The target is a DUF6966 domain-containing protein from the Telluria group.

Target sequence: MQENVQTVLLEMASLLRAYYDTDWGKAYEKLANYIVVSPDETARRILASYGGMGSINDVVLTSAGRPLIEENNRFDLLRSQLKRLCLNSLNGPSIS

Starting minibinder: MSPLEEFAEDVEALLEQMEERVRRVIEESEDEEELAEELAQVVRYRVRFFEALVEYLLRRLKA

Here is the predicted structure of the unmutated complex.
Amino acid sequence: MQENVQTVLLEMASLLRAYYDTDWGKAYEKLANYIVVSPDETARRILASYGGMGSINDVVLTSAGRPLIEENNRFDLLRSQLKRLCLNSLNGPSIS
Amino acid sequence: MSPLEEFAEDVEALLEQMEERVRRVIEESEDEEELAEELAQVVRYRVRFFEALVEYLLRRLKA
């Protein structure tokens, strides 16, 4: 299990609470706890949430209805990093 | 700032970020499958973001 996965989950949770949905933020905080205790099962759950309608890929962060440029850029990078880290955790060390 | 000027600035910033993001994905991806998946996500997300920007502009102009 990589320490970076937990940090990424907590940053995403903070952005979700602030600019999207409190329930989503709480869900990602729980994932941050679970990744320490059950890393492989949690990584698979995270990866299963990518794709489909209503998934993390559909999230656009807003404030008072306005899509936020810098916050969404950061969230996009975190979302991509989380996917990569989870794939690396399940497939063993790999480059990228 | 007017809604149109705000929209133009947001579009310019988003395009600059998209160009940088695409460049880094190309530089950092090590195989074709990883490259294709990452580019598709970058493009899909940006399409949703542009749609949200247009929707926001139109709501501002009606208000």

Every structure and binding outcome described here is computed rather than measured.

## Trial 1

The binder receives S29Y/R46Y, and its predicted grip on the target tightens. Loop position 29 makes no lasting contact with either side chain. On helix 2, R46 pairs with target D76, whereas Y46 only grazes it. Nearby, binder Y45 loses its hydrogen bond to target N72 but joins F49 against target V60. This nonpolar contact may outweigh the lost salt bridge. The variant becomes the working design.

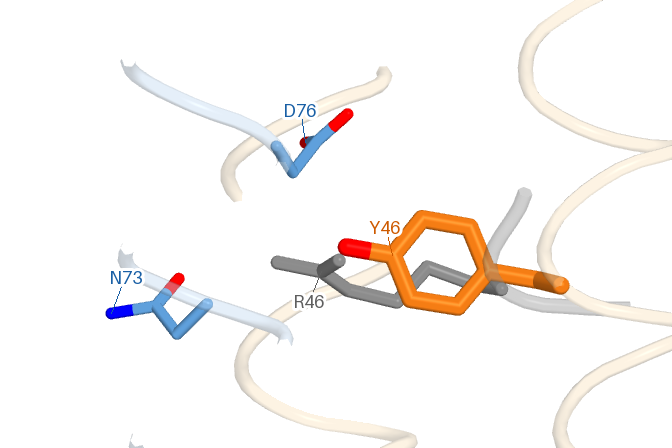
R46Y near target N73 and D76, with the old side chain gray, the new one orange and target residues blue. The close-ups each come from a single predicted structure, whose polar contacts are dashed; the text counts only contacts that most of the models share.

## Trial 2

Set against the working design, R44V/F49S/Y56F is predicted to bind far worse. No reliable complex emerges, so we reason from the old contacts on helix 2. R44 bonds to target G52 and D58, F49 covers target V60, P67, I69 and N72, and Y56 lies along target G65 to P67. Small, polar serine plausibly leaves F49's largely hydrophobic patch uncovered.

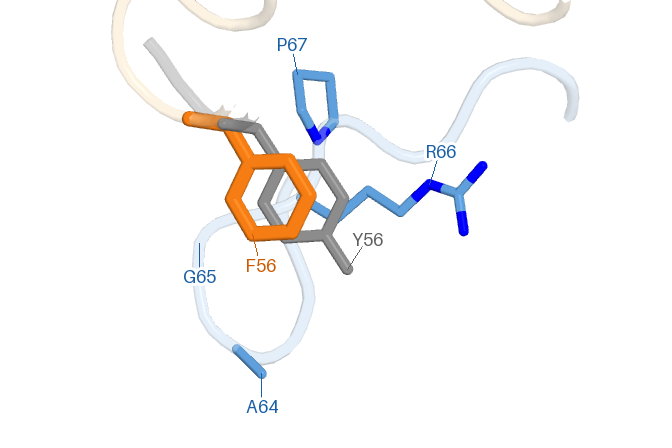
Y56F beside target A64, G65, R66 and P67.

## Trial 3

The computed verdict on E6W/Y45H is detrimental. On helix 1, tryptophan replaces a salt bridge to target R66 with a glancing touch. H45 keeps target D76 and reaches N72, but gives up V60 and R79. Gains elsewhere, including binder E37 pairing with target K83, apparently do not compensate.

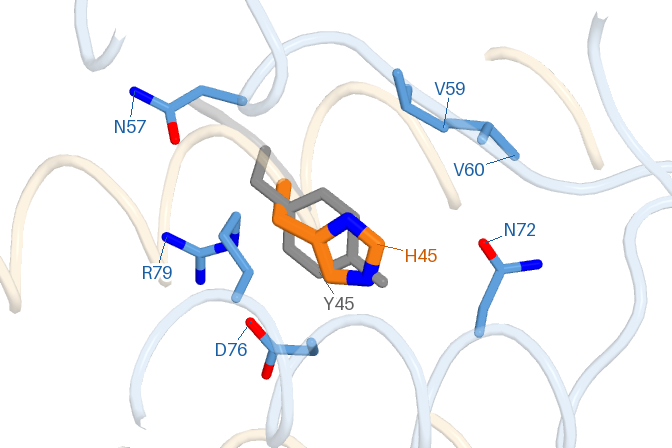
Y45H among target N57, V59, V60, N72, D76 and R79.

## Trial 4

With R21Y/R59Q, the modelled grip loosens sharply, and the binder's placement becomes uncertain. R59 has no regular partner, but R21 on helix 1 forms a salt bridge with target D76 and a hydrogen bond with S80. Tyrosine cannot supply that charge, making R21Y the likelier cause.

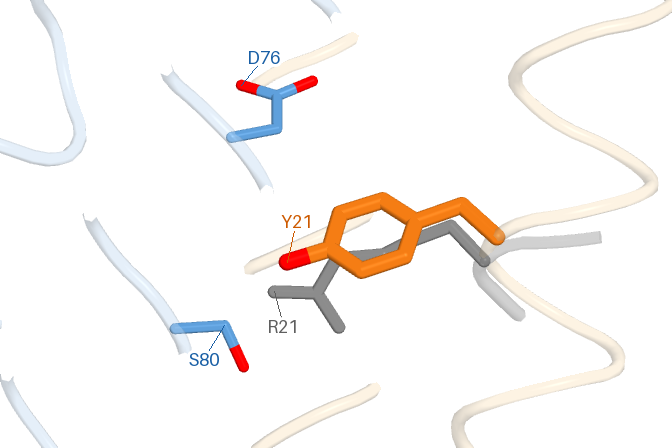
R21Y beside target D76 and S80.

## Trial 5

R48K/L53V/Y56D is inferior to the working design in predicted binding. K48 still touches target D58 but loses the salt bridge, while V53 stays on target P67. D56 gains a salt bridge to target R66 and loses G65. Binder R60 also comes near R66, a possible repulsion. A new charge pair does not guarantee a better interface.

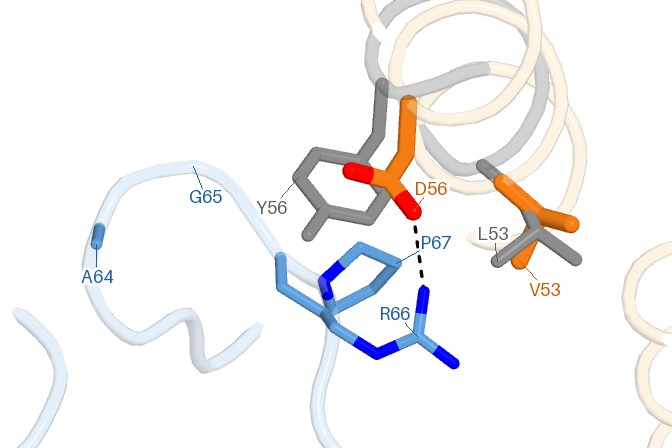
Y56D and L53V beside target A64, G65, R66 and P67.

## Trial 6

For R44N/Y46K/A52M, the predicted effect is negligible. Positions 44 and 46 lose their target contacts, while the longer M52 reaches target V60 as well as P67. Binder E28 gains a salt bridge to target R84, and R21 loses its bond to target S80. Either gains and losses cancel, or these contacts matter little. The working design stays.

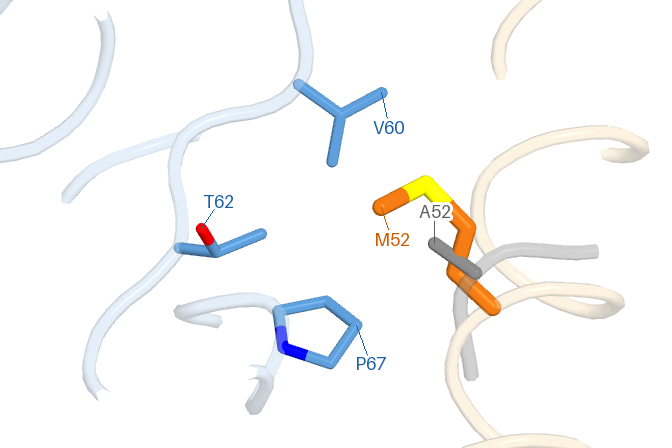
A52M near target V60, T62 and P67.

## Trial 7

Introducing F49V/A52E/Y56E weakens the predicted hold. V49 retains target V60 and N72 but no longer reaches P67 or I69. E52 sits against target V60 and P67, and E56 loses P67. Less hydrophobic cover and a carboxylate against nonpolar side chains may both contribute.

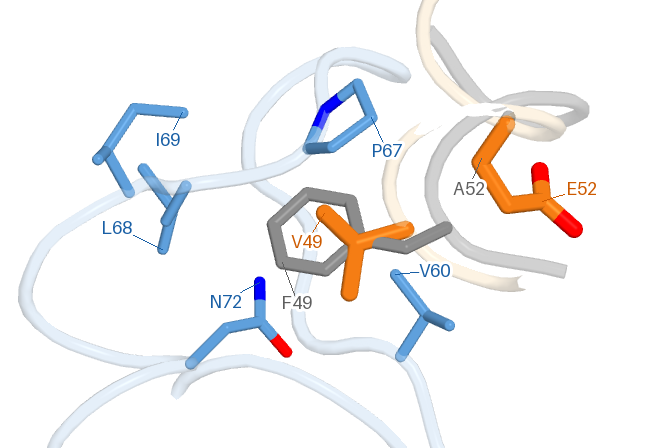
F49V and A52E near target V60, P67, L68, I69 and N72.

## Trial 8

Compared with the working design, R21Y/E38W has far poorer predicted binding. The model cannot settle on a complex. The changes remove the charges that pair R21 with target D76 and E38, on helix 2, with target K83. A second setback with R21Y strengthens the case for arginine, though neither trial tests it alone.

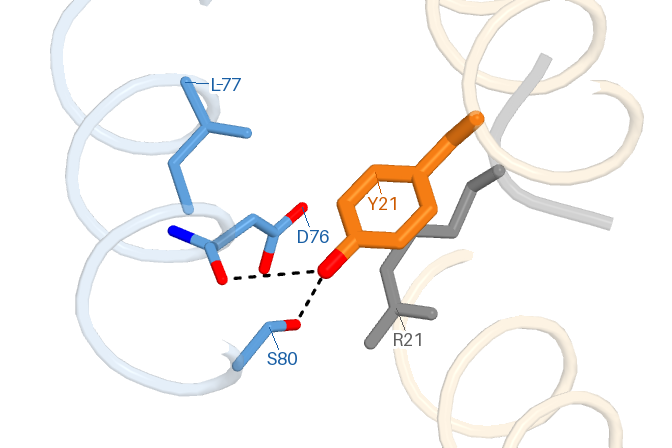
R21Y near target D76, L77 and S80.

## Trial 9

D10E/Q41N/Y45F is judged strongly detrimental in the prediction, and no dependable arrangement appears. Each change looks conservative. Yet E10 lengthens a side chain paired with target R66, N41 shortens one hydrogen-bonded to target N57, and F45 removes a hydroxyl near target D76 and R79. Polar contacts depend on reach, which may explain the sensitivity.

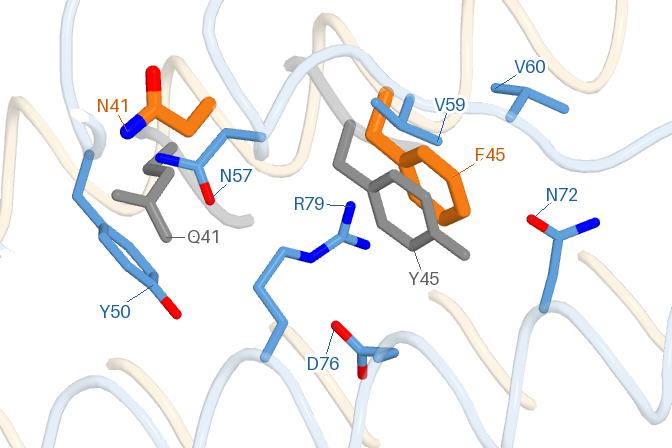
Y45F and Q41N among target Y50, N57, V59, V60, N72, D76 and R79.

## Trial 10

Under R48E/F49Y, the computed grip slackens greatly. The binder has no well-defined position. E48 would face target D58 with like charge where R48 makes a salt bridge, and Y49 would bring a hydroxyl to the patch around target V60 and I69. Either could be costly.

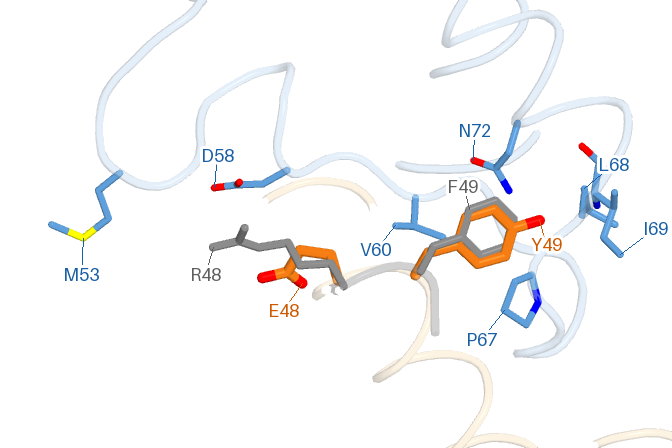
F49Y and R48E among target M53, D58, V60, P67, L68, I69 and N72.

## Trial 11

Against the working design, Q17G/Y45T/Y56R shows far superior predicted binding. G17 on helix 1 nearly loses touch with target N73, and T45 keeps only target D76. R56 preserves tyrosine's contacts along target G65 to P67 and adds a hydrogen bond to the G65 backbone, despite the like charge of R66.

The binder also shifts. Its A13 and L14 meet target I69, and its R21 meets target L77. Meanwhile F49 leaves target P67, and binder E38 and R44 lose their salt bridges to target K83 and D58. Smaller side chains at 17 and 45 may let the helices settle differently, but no change can be credited alone. All three enter the working design.

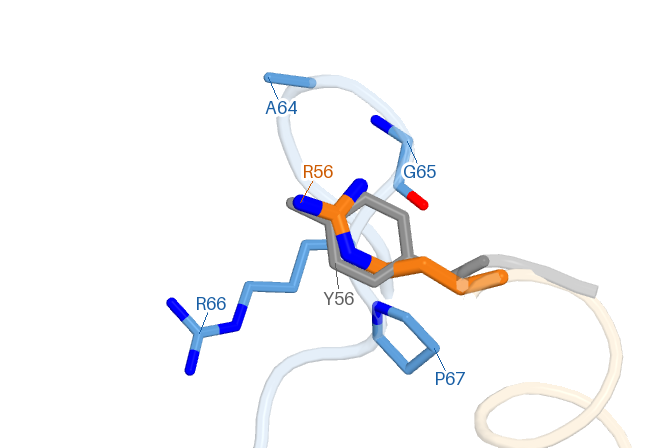
Y56R beside target A64, G65, R66 and P67.

## Trial 12

The prediction rates E6I/Q41E as highly detrimental. It offers no trustworthy complex to inspect. Isoleucine cannot keep E6's salt bridge to target R66. Glutamate at 41 might suit nearby target R79, but it lacks glutamine's ability to donate a hydrogen bond, which could matter at target N57.

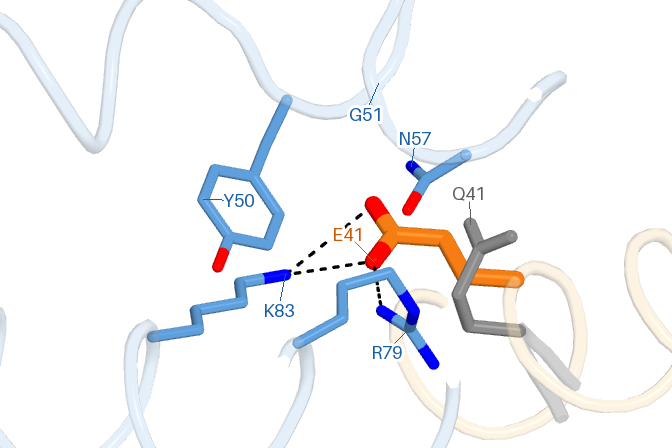
Q41E among target Y50, G51, N57, R79 and K83.

## Trial 13

L14E/Y29N greatly loosens the predicted grip, leaving the docking unresolved. In the working design, L14 rests on target I69 and Y29 on target R84. Glutamate would put charge on a hydrophobic contact, and asparagine offers far less surface than a ring.

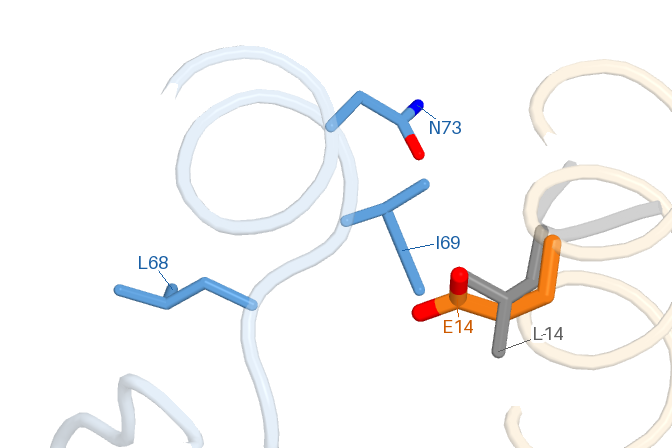
L14E, with the variant laid onto the earlier design's pose, near target L68, I69 and N73.

## Trial 14

G17N/E28Y/L53F falls far below the working design in modelled binding. No convincing placement is found. N17 restores bulk near target N73, Y28 removes the charge paired with target R84, and F53 enlarges the side chain against target P67. Crowding and the lost salt bridge are both plausible causes.

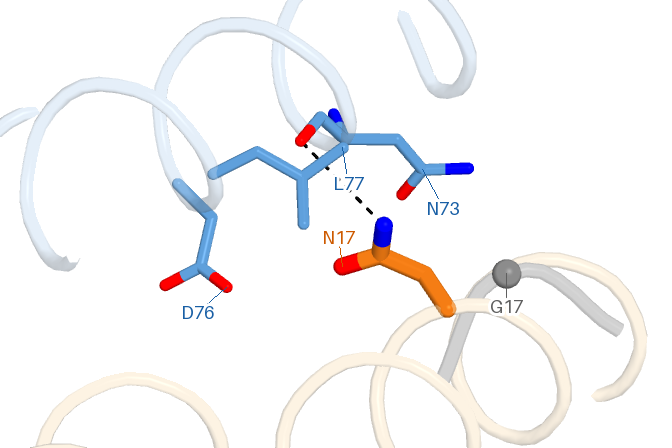
G17N near target N73, D76 and L77.

## Trial 15

The computed verdict on E9R/F49I/E51I is essentially neutral. Positions 9 and 51 stay out of steady contact, and I49 touches target V60 and N72 as phenylalanine does, suggesting that a ring is unnecessary in this pose. Hydrogen bonds from binder R21, Q41 and R56 disappear without evident cost. The working design is retained.

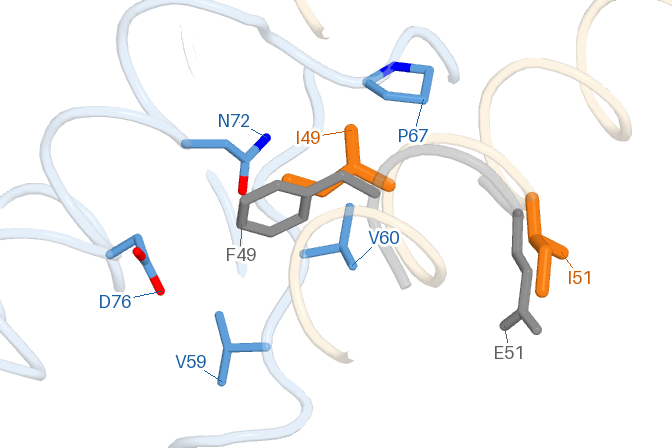
F49I and E51I near target V59, V60, P67, N72 and D76.

## Trial 16

With R24Y/Y29K/Q41L, the predicted hold becomes much weaker. Y24 loses a faint contact with target L77. K29 leaves target R84, whose charge may repel it. L41 still touches target N57 but cannot hydrogen-bond to it, and loses R79. These losses may add up, though their shares are unknown.

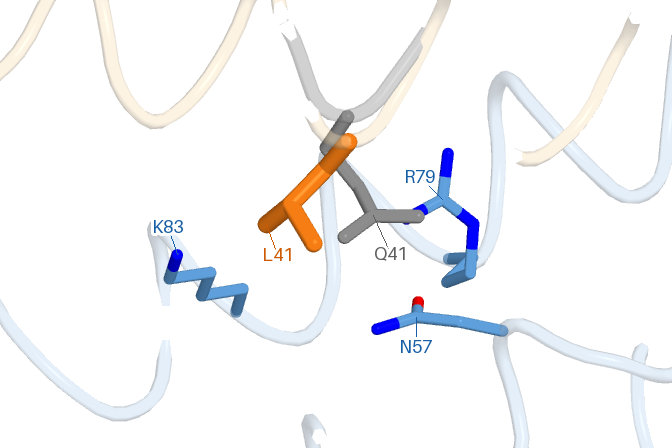
Q41L beside target N57, R79 and K83.

## The resulting design

The best design comes from trial 11 and carries Q17G/S29Y/Y45T/R46Y/Y56R. It is predicted to bind far better than the start, with a confidently modelled interface. Here Y46 lies against target D76 and hydrogen-bonds to N73.

Final sequence: MSPLEEFAEDVEALLEGMEERVRRVIEEYEDEEELAEELAQVVRTYVRFFEALVERLLRRLKA

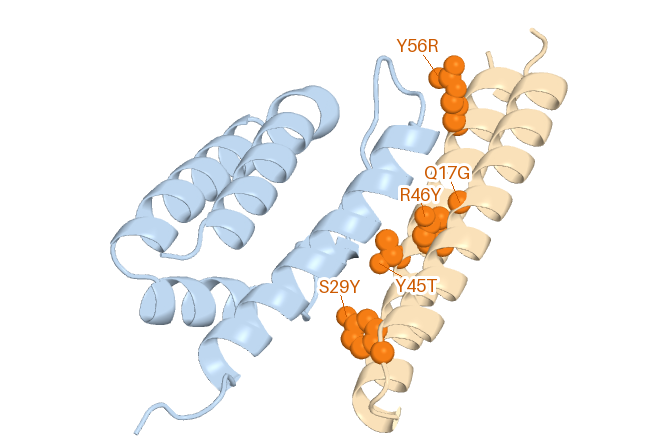
The whole final complex, with the target pale blue, the binder pale orange and side chains that differ from the start as orange spheres.

## What this target wants

The predictions favor nonpolar cover for the target's V60, P67 and I69, supplied by binder A13, L14, F49, A52 and L53. Isoleucine appears acceptable at 49 in the final pose, and methionine at 52 in the earlier one.

Around this patch, they favor complementary charges: binder E6 and D10 for target R66, R21 for D76, R48 for D58, E28 for R84 and E38 for R79. Binder Q41 suits target N57, and Y29 suits target R84. Small residues at 17 and 45 are favored together with arginine at 56, which reaches the target's G65 backbone.

Variants predicted to bind worse suggest avoiding acids at binder positions 14, 41, 48, 52 and 56, tyrosine at 21, and serine or tyrosine at 49. Since every trial combines changes, these preferences remain inferences.